Q: The target is an HD domain-containing protein from Bacteriovoracales: MNTIKPPHKCGVIKSLIKYDLKETIYRSKMALTRRSASYINSVEWSIPKSEKVQNIIALADKLYDGPLFNHGIRSYAFGKILMSLNDEKVDNEVFFIGSLLHDLGLIKDCTGTTFELVGADDACAHCKDILTPRQLDIIHEMILLHGAIGHAENKSNELKYLHYGAGVDVADLWSHRLNEKNYSEVYAKYPSQGHIPYMIDLLKKRMNENPNMYLSTVINLGFLGKMKSKERS
The starting design is a 73-residue minibinder: SEEQRRAEEEASRKILKFLSERYPDVDAFFNIDSSDPDVQKFYSFLIKNIERFKKNPLLYYLMATLIIRIEDN

The predicted pose of the binder on its target:
Amino acid sequence: MNTIKPPHKCGVIKSLIKYDLKETIYRSKMALTRRSASYINSVEWSIPKSEKVQNIIALADKLYDGPLFNHGIRSYAFGKILMSLNDEKVDNEVFFIGSLLHDLGLIKDCTGTTFELVGADDACAHCKDILTPRQLDIIHEMILLHGAIGHAENKSNELKYLHYGAGVDVADLWSHRLNEKNYSEVYAKYPSQGHIPYMIDLLKKRMNENPNMYLSTVINLGFLGKMKSKERS
Amino acid sequence: SEEQRRAEEEASRKILKFLSERYPDVDAFFNIDSSDPDVQKFYSFLIKNIERFKKNPLLYYLMATLIIRIEDN
Repeated sequence: MNTIKPPHKCGVIKSLIKYDLKETIYRSKMALTRRSASYINSVEWSIPKSEKVQNIIALADKLYDGPLFNHGIRSYAFGKILMSLNDEKVDNEVFFIGSLLHDLGLIKDCTGTTFELVGADDACAHCKDILTPRQLDIIHEMILLHGAIGHAENKSNELKYLHYGAGVDVADLWSHRLNEKNYSEVYAKYPSQGHIPYMIDLLKKRMNENPNMYLSTVINLGFLGKMKSKERS
Repeated sequence: SEEQRRAEEEASRKILKFLSERYPDVDAFFNIDSSDPDVQKFYSFLIKNIERFKKNPLLYYLMATLIIRIEDN
């Protein structure tokens, strides 16, 4: 993953085309049947209650100094909504903690590596005394692979739904699968705070530090345009 | 028009039925056998009808994407 080869570009292109076809098929089915996504009650995406979670919220609030805190919570919320629509389950504490901490690497220098790996290691270091080794392995995988379009869907539900929730929040990937009231309610509760231009600036910095990282290819193939399109809306 | 709308629905239903019956997994469609007579018949349907639906962006894009994948084999 850290050593970049040109063959990953072809795999990324294939994954993006598969995504487009799959979502076009979904939209066609919904249009034909004249259906919209079911509304999901906000209880389903409420923050888990526990001392562990409250301590991690306090930690994340100190570590993030801008829009990334709310972005983490919205990624959790959108992920919870999508998994409820699909009748799938996660360990809610692990999913929340991993989602909240998933972008720690974006605010760090990642020269010689990837922000996903730096973030995965950092999140696990912060959680090592409060989570089991199995839970830490799940969080590490979640954060390491959360941007891996085409690959994250075949792993744990925690990774799958962080991938989906973060994708909704940064680029409106899968936003068409959400009830519009759910989408607006999440943003009303956890406002953007200008997260799109903030995150674009951070991603560009990480790309300059490691131009061969997997996400550099995704961004160059049109992902930046999806982020900018969401910003304008 | 009502006639155009019914034609769009019929084409959508036919396409989605073919995909769900033969290629329920998108990965399976990306490994499509273009020599299969049923695929050739489906391809012929797509080619003959795509220009009829160019003012329906979703249907047009679906048909175009499928045509390209079958041609790319």
Where do they meet?

A: Along a mostly helical stretch of the target, where nonpolar Ile17, Leu21, Ile25 and Leu32 lie among basic residues such as Lys18, Lys22 and Arg27, with Arg34 in a loop beyond. The binder engages it through helices 1, 2 and 4. Every structure and effect on binding described here comes from computation rather than experiment.

Q: Take each binder candidate against the incumbent, the best design so far. Does F30M bind less well than the start?

A: Yes, it is predicted to bind far less well. Phe30, on binder helix 2, rests against the target's Ile17, Lys18 and Leu21. With methionine there is no reliable pose, suggesting that this design depends on the ring's broad contact.

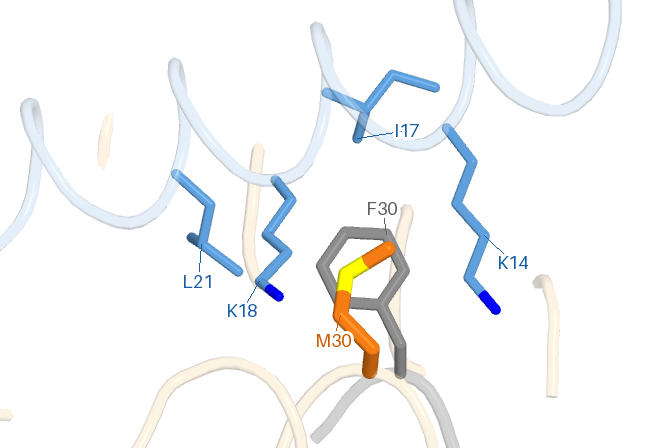
F30M, with the old side chain gray, the new one orange, and target Lys14, Ile17, Lys18 and Leu21 blue. These views use one predicted model apiece and draw its polar contacts as dashes; the text counts only contacts that most of the models share.

Q: After R5Y, does the binder attach better than before?

A: No, modelled attachment is much poorer. Arg5, on binder helix 1, has no lasting target contact, yet tyrosine leaves the placement uncertain. The contacts do not explain this.

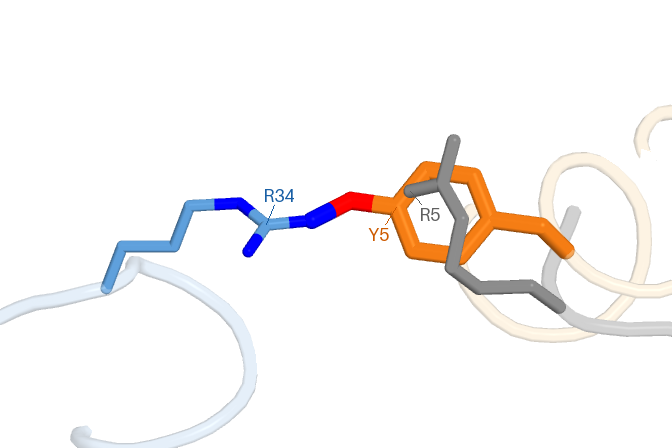
R5Y, shown with target Arg34.

Q: Is binding lower or higher after L16E?

A: Far lower, by prediction. Leu16, on binder helix 1, nestles against the target's Ser28, Lys29 and Leu32. Glutamate gives no dependable complex, probably because burying a charge there is costly.

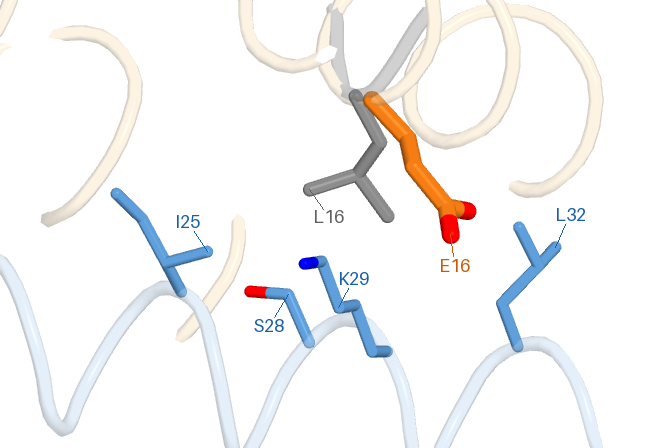
L16E laid onto the earlier pose, with target Ile25, Ser28, Lys29 and Leu32.

Q: How does L58P bind compared with the incumbent?

A: Much more weakly, as computed. Leu58 leans on the target's Arg27, whereas the proline candidate has no settled pose. Proline lacks a backbone amide hydrogen and may distort binder helix 4.

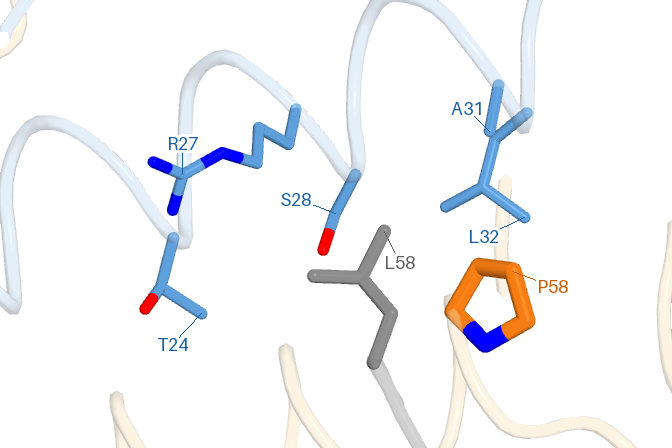
L58P, shown with target Thr24, Arg27, Ser28, Ala31 and Leu32.

Q: Where does V26Y stand relative to the incumbent?

A: Far behind in predicted binding. Val26, on binder helix 2, touches the target's Lys22. With tyrosine no convincing arrangement emerges, perhaps because the ring needs too much room.

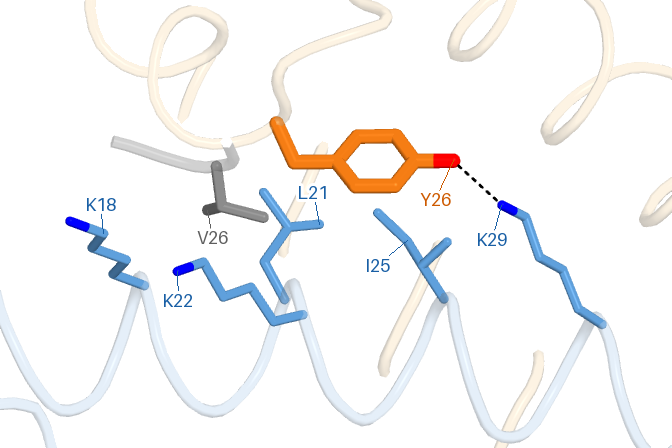
V26Y, shown with target Lys18, Leu21, Lys22, Ile25 and Lys29.

Q: Is V26W likely to harm binding?

A: Yes, severe harm is expected. Valine's contact with target Lys22 again gives way to an uncertain pose. Both aromatic replacements point to limited space here.

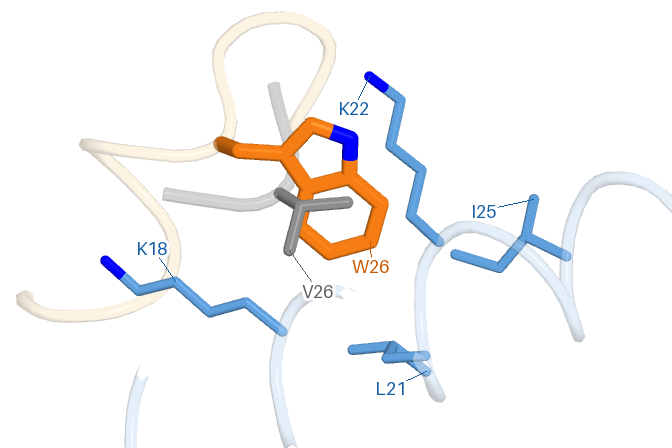
V26W laid onto the earlier pose, with target Lys18, Leu21, Lys22 and Ile25.

Q: Does L62R bind less well than the incumbent?

A: Yes, far less well in the prediction. Leu62, on binder helix 4, sits against the target's Thr24. Arginine yields no reliable placement, plausibly because a long, positive side chain suits neither that close fit nor the basic surroundings.

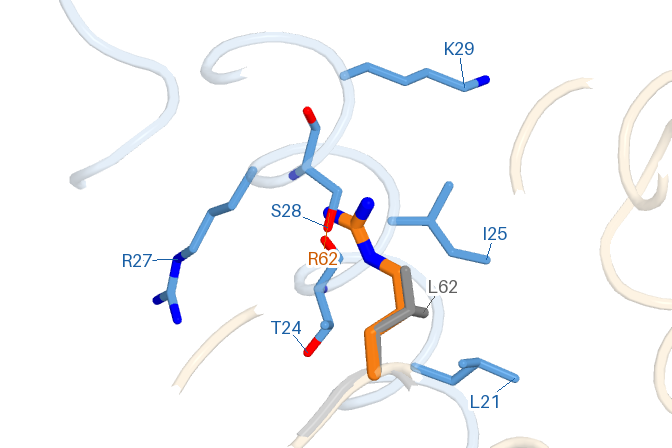
L62R laid onto the earlier pose, with target residues including Thr24, Arg27 and Ser28.

Q: Does R5F make the binder attach better?

A: No, it is predicted to attach much less well. Binder Arg5 has no steady partner to lose, but phenylalanine, like tyrosine, leaves the pose in doubt. The cause remains unclear.

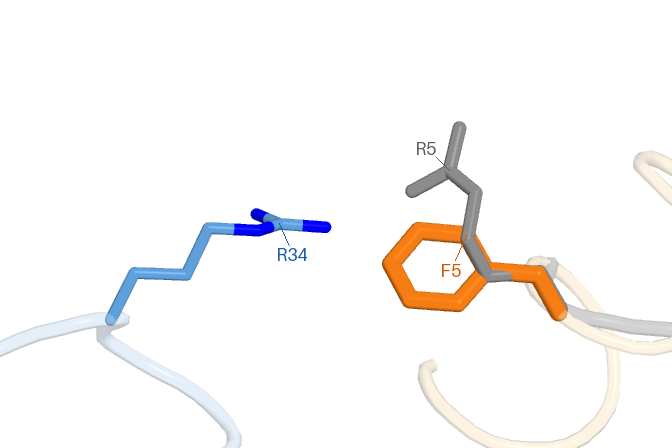
R5F laid onto the earlier pose, with target Arg34.

Q: Is binding lower or higher with E9Y?

A: Computed binding is far lower. Glu9, on binder helix 1, touches the target's Leu32 and forms a salt bridge with its Arg34. Tyrosine cannot supply that charge pair, which may be why no trustworthy pose results.

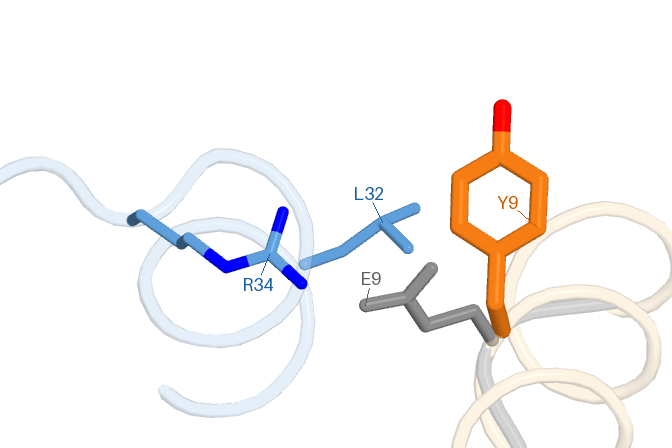
E9Y laid onto the earlier pose, with target Leu32 and Arg34.

Q: Describe how S12M binds compared with the incumbent.

A: Much more tightly, by prediction. Ser12, on binder helix 1, only grazes the target's Leu32, while methionine settles against both that leucine and target Ser28. The longer, nonpolar side chain probably fills a gap. Elsewhere, binder Phe30 loses contact with target Leu21. This candidate becomes the incumbent.

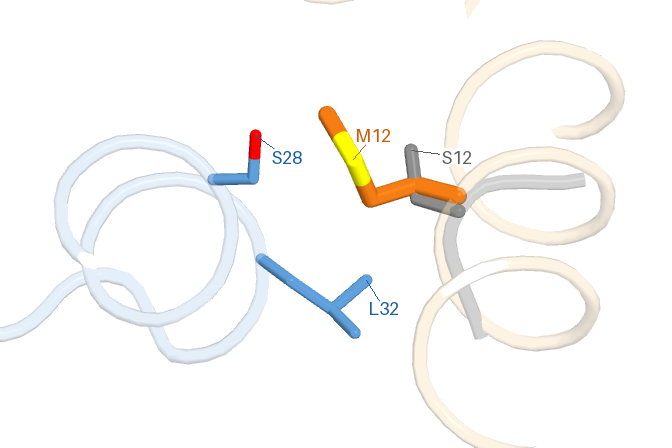
S12M, shown with target Ser28 and Leu32.

Q: Where does adding R69K leave the design?

A: Far behind the incumbent in modelled binding. Arg69, on binder helix 4, lies against the target's Ile17, but lysine keeps no steady contact. Both are positive, so arginine's reach and flat guanidinium group seem to matter more than charge alone.

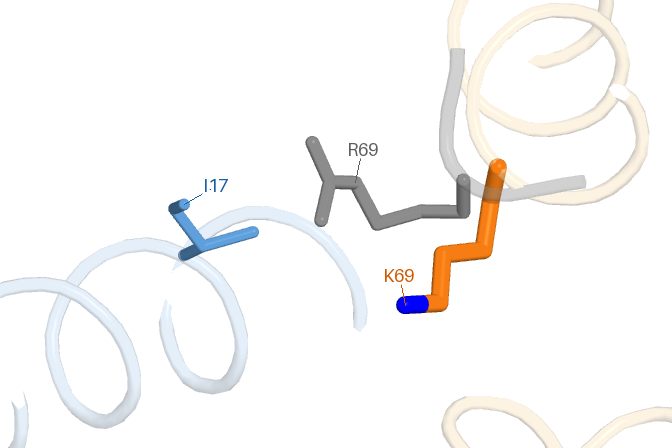
R69K, shown with target Ile17.

Q: With Met12 in the binder, is F30M likely to be harmful?

A: No, it is predicted to help, and the incumbent now carries both methionines. Binder Phe30 touches the target's Lys14, Ile17 and Lys18 here, and Met30 keeps the latter two. Binder Arg5 also comes near target Arg34, a like charge, so the contacts do not readily explain the gain. Only S12M distinguishes this from the earlier F30M candidate; perhaps its added grip makes the ring dispensable.

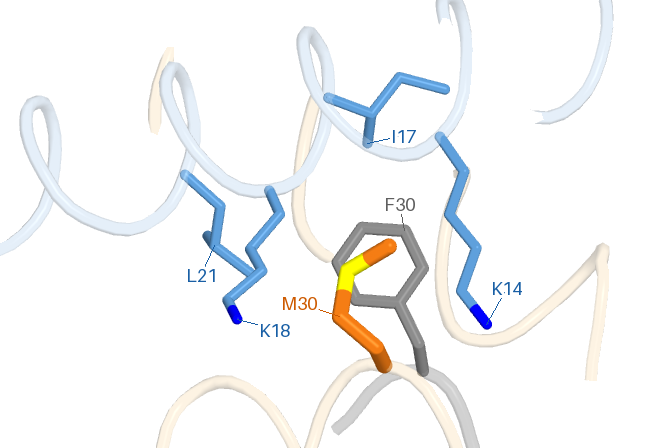
F30M, shown with target Lys14, Ile17, Lys18 and Leu21.

Q: Does L16W bind less well than this incumbent?

A: Yes, the predicted loss is large. Leucine fits against the target's Ser28, Lys29 and Leu32, while tryptophan leaves no dependable pose. Taken with glutamate, this suggests that both size and nonpolar character count.

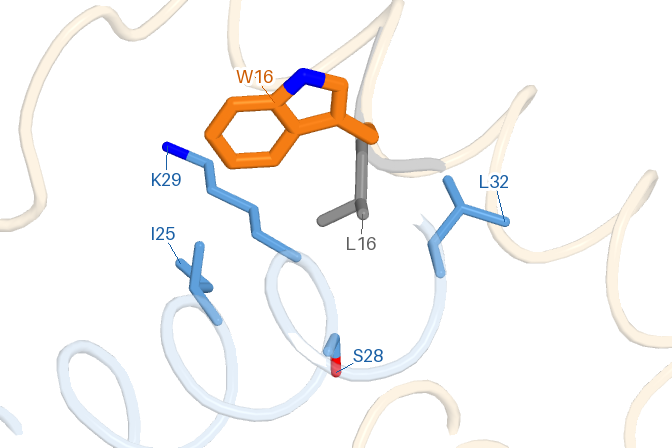
L16W laid onto the earlier pose, with target Ile25, Ser28, Lys29 and Leu32.

Q: After E9L, does the binder attach better?

A: No, it is modelled to attach less well. Leucine gives up the salt bridge to target Arg34 and merely brushes target Leu32, which glutamate rests against. As with tyrosine, the missing charge is a likely cause.

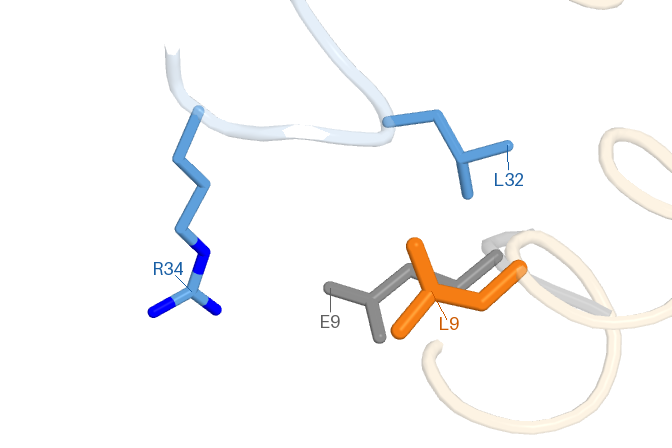
E9L, shown with target Leu32 and Arg34.

Q: Is binding lower or higher after F29I?

A: Higher, as computed, so the replacement is kept. On binder helix 2, isoleucine meets the target's Leu21 just as phenylalanine does. Meanwhile binder Glu9 loses contact with target Leu32, and binder Val26 with target Lys22. The smaller, branched side chain may let the helix seat differently, though the contacts alone do not account for the gain.

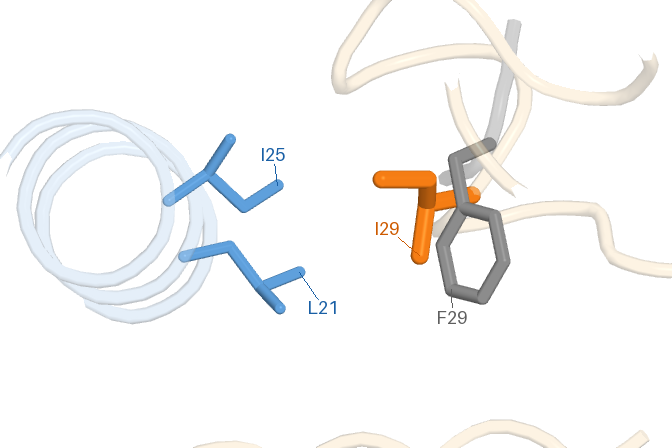
F29I, shown with target Leu21 and Ile25.

Q: How does L58F compare with the incumbent?

A: It is predicted to bind much more weakly. Binder Leu58 now contacts the target's Arg27 and Ser28, and phenylalanine gives no credible placement. With proline also disfavored, leucine's particular shape appears important.

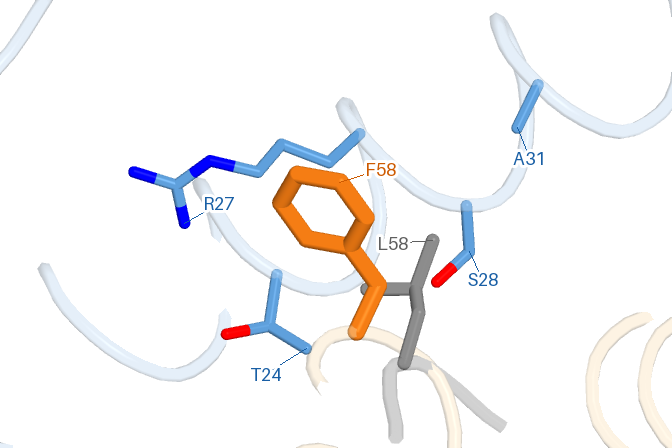
L58F, shown with target Thr24, Arg27, Ser28 and Ala31.

Q: Which design is best overall?

A: The one carrying S12M, F30M and F29I, with a confidently modelled interface and far better predicted binding than the start: SEEQRRAEEEAMRKILKFLSERYPDVDAIMNIDSSDPDVQKFYSFLIKNIERFKKNPLLYYLMATLIIRIEDN

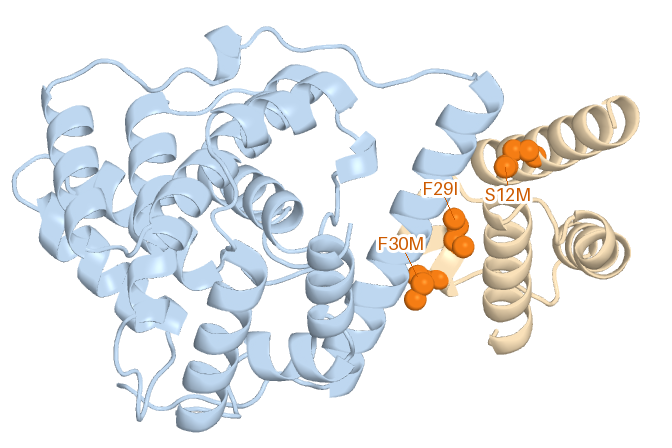
The final complex, with the target pale blue, the binder pale orange and side chains that differ from the start as orange spheres.

Q: What does this target want from a binder?

A: The predictions favor medium-sized nonpolar side chains along its helix. At one end, binder Met12 and Leu16 cover target Ser28 and Leu32. In the middle, binder Leu19 meets target Ile25, Leu58 meets target Arg27 and Ser28, and Leu62 meets target Thr24. At the other end, binder Val26, Ile29 and Met30 together cover target Ile17, Lys18 and Leu21, with Met30 favored only once Met12 is present.

Polar residues frame that strip. The predictions favor an acid at binder position 9 for target Arg34, and arginine at 69 for target Ile17. Binder Tyr61 hydrogen-bonds to target Asp20 and binder Arg13 touches target Leu32, though no candidate tests either.

They disfavor aromatic replacements at binder positions 9, 16, 26 and 58, glutamate at 16, arginine at 62 and proline at 58. They also favor arginine over aromatics at position 5, for reasons the contacts leave open.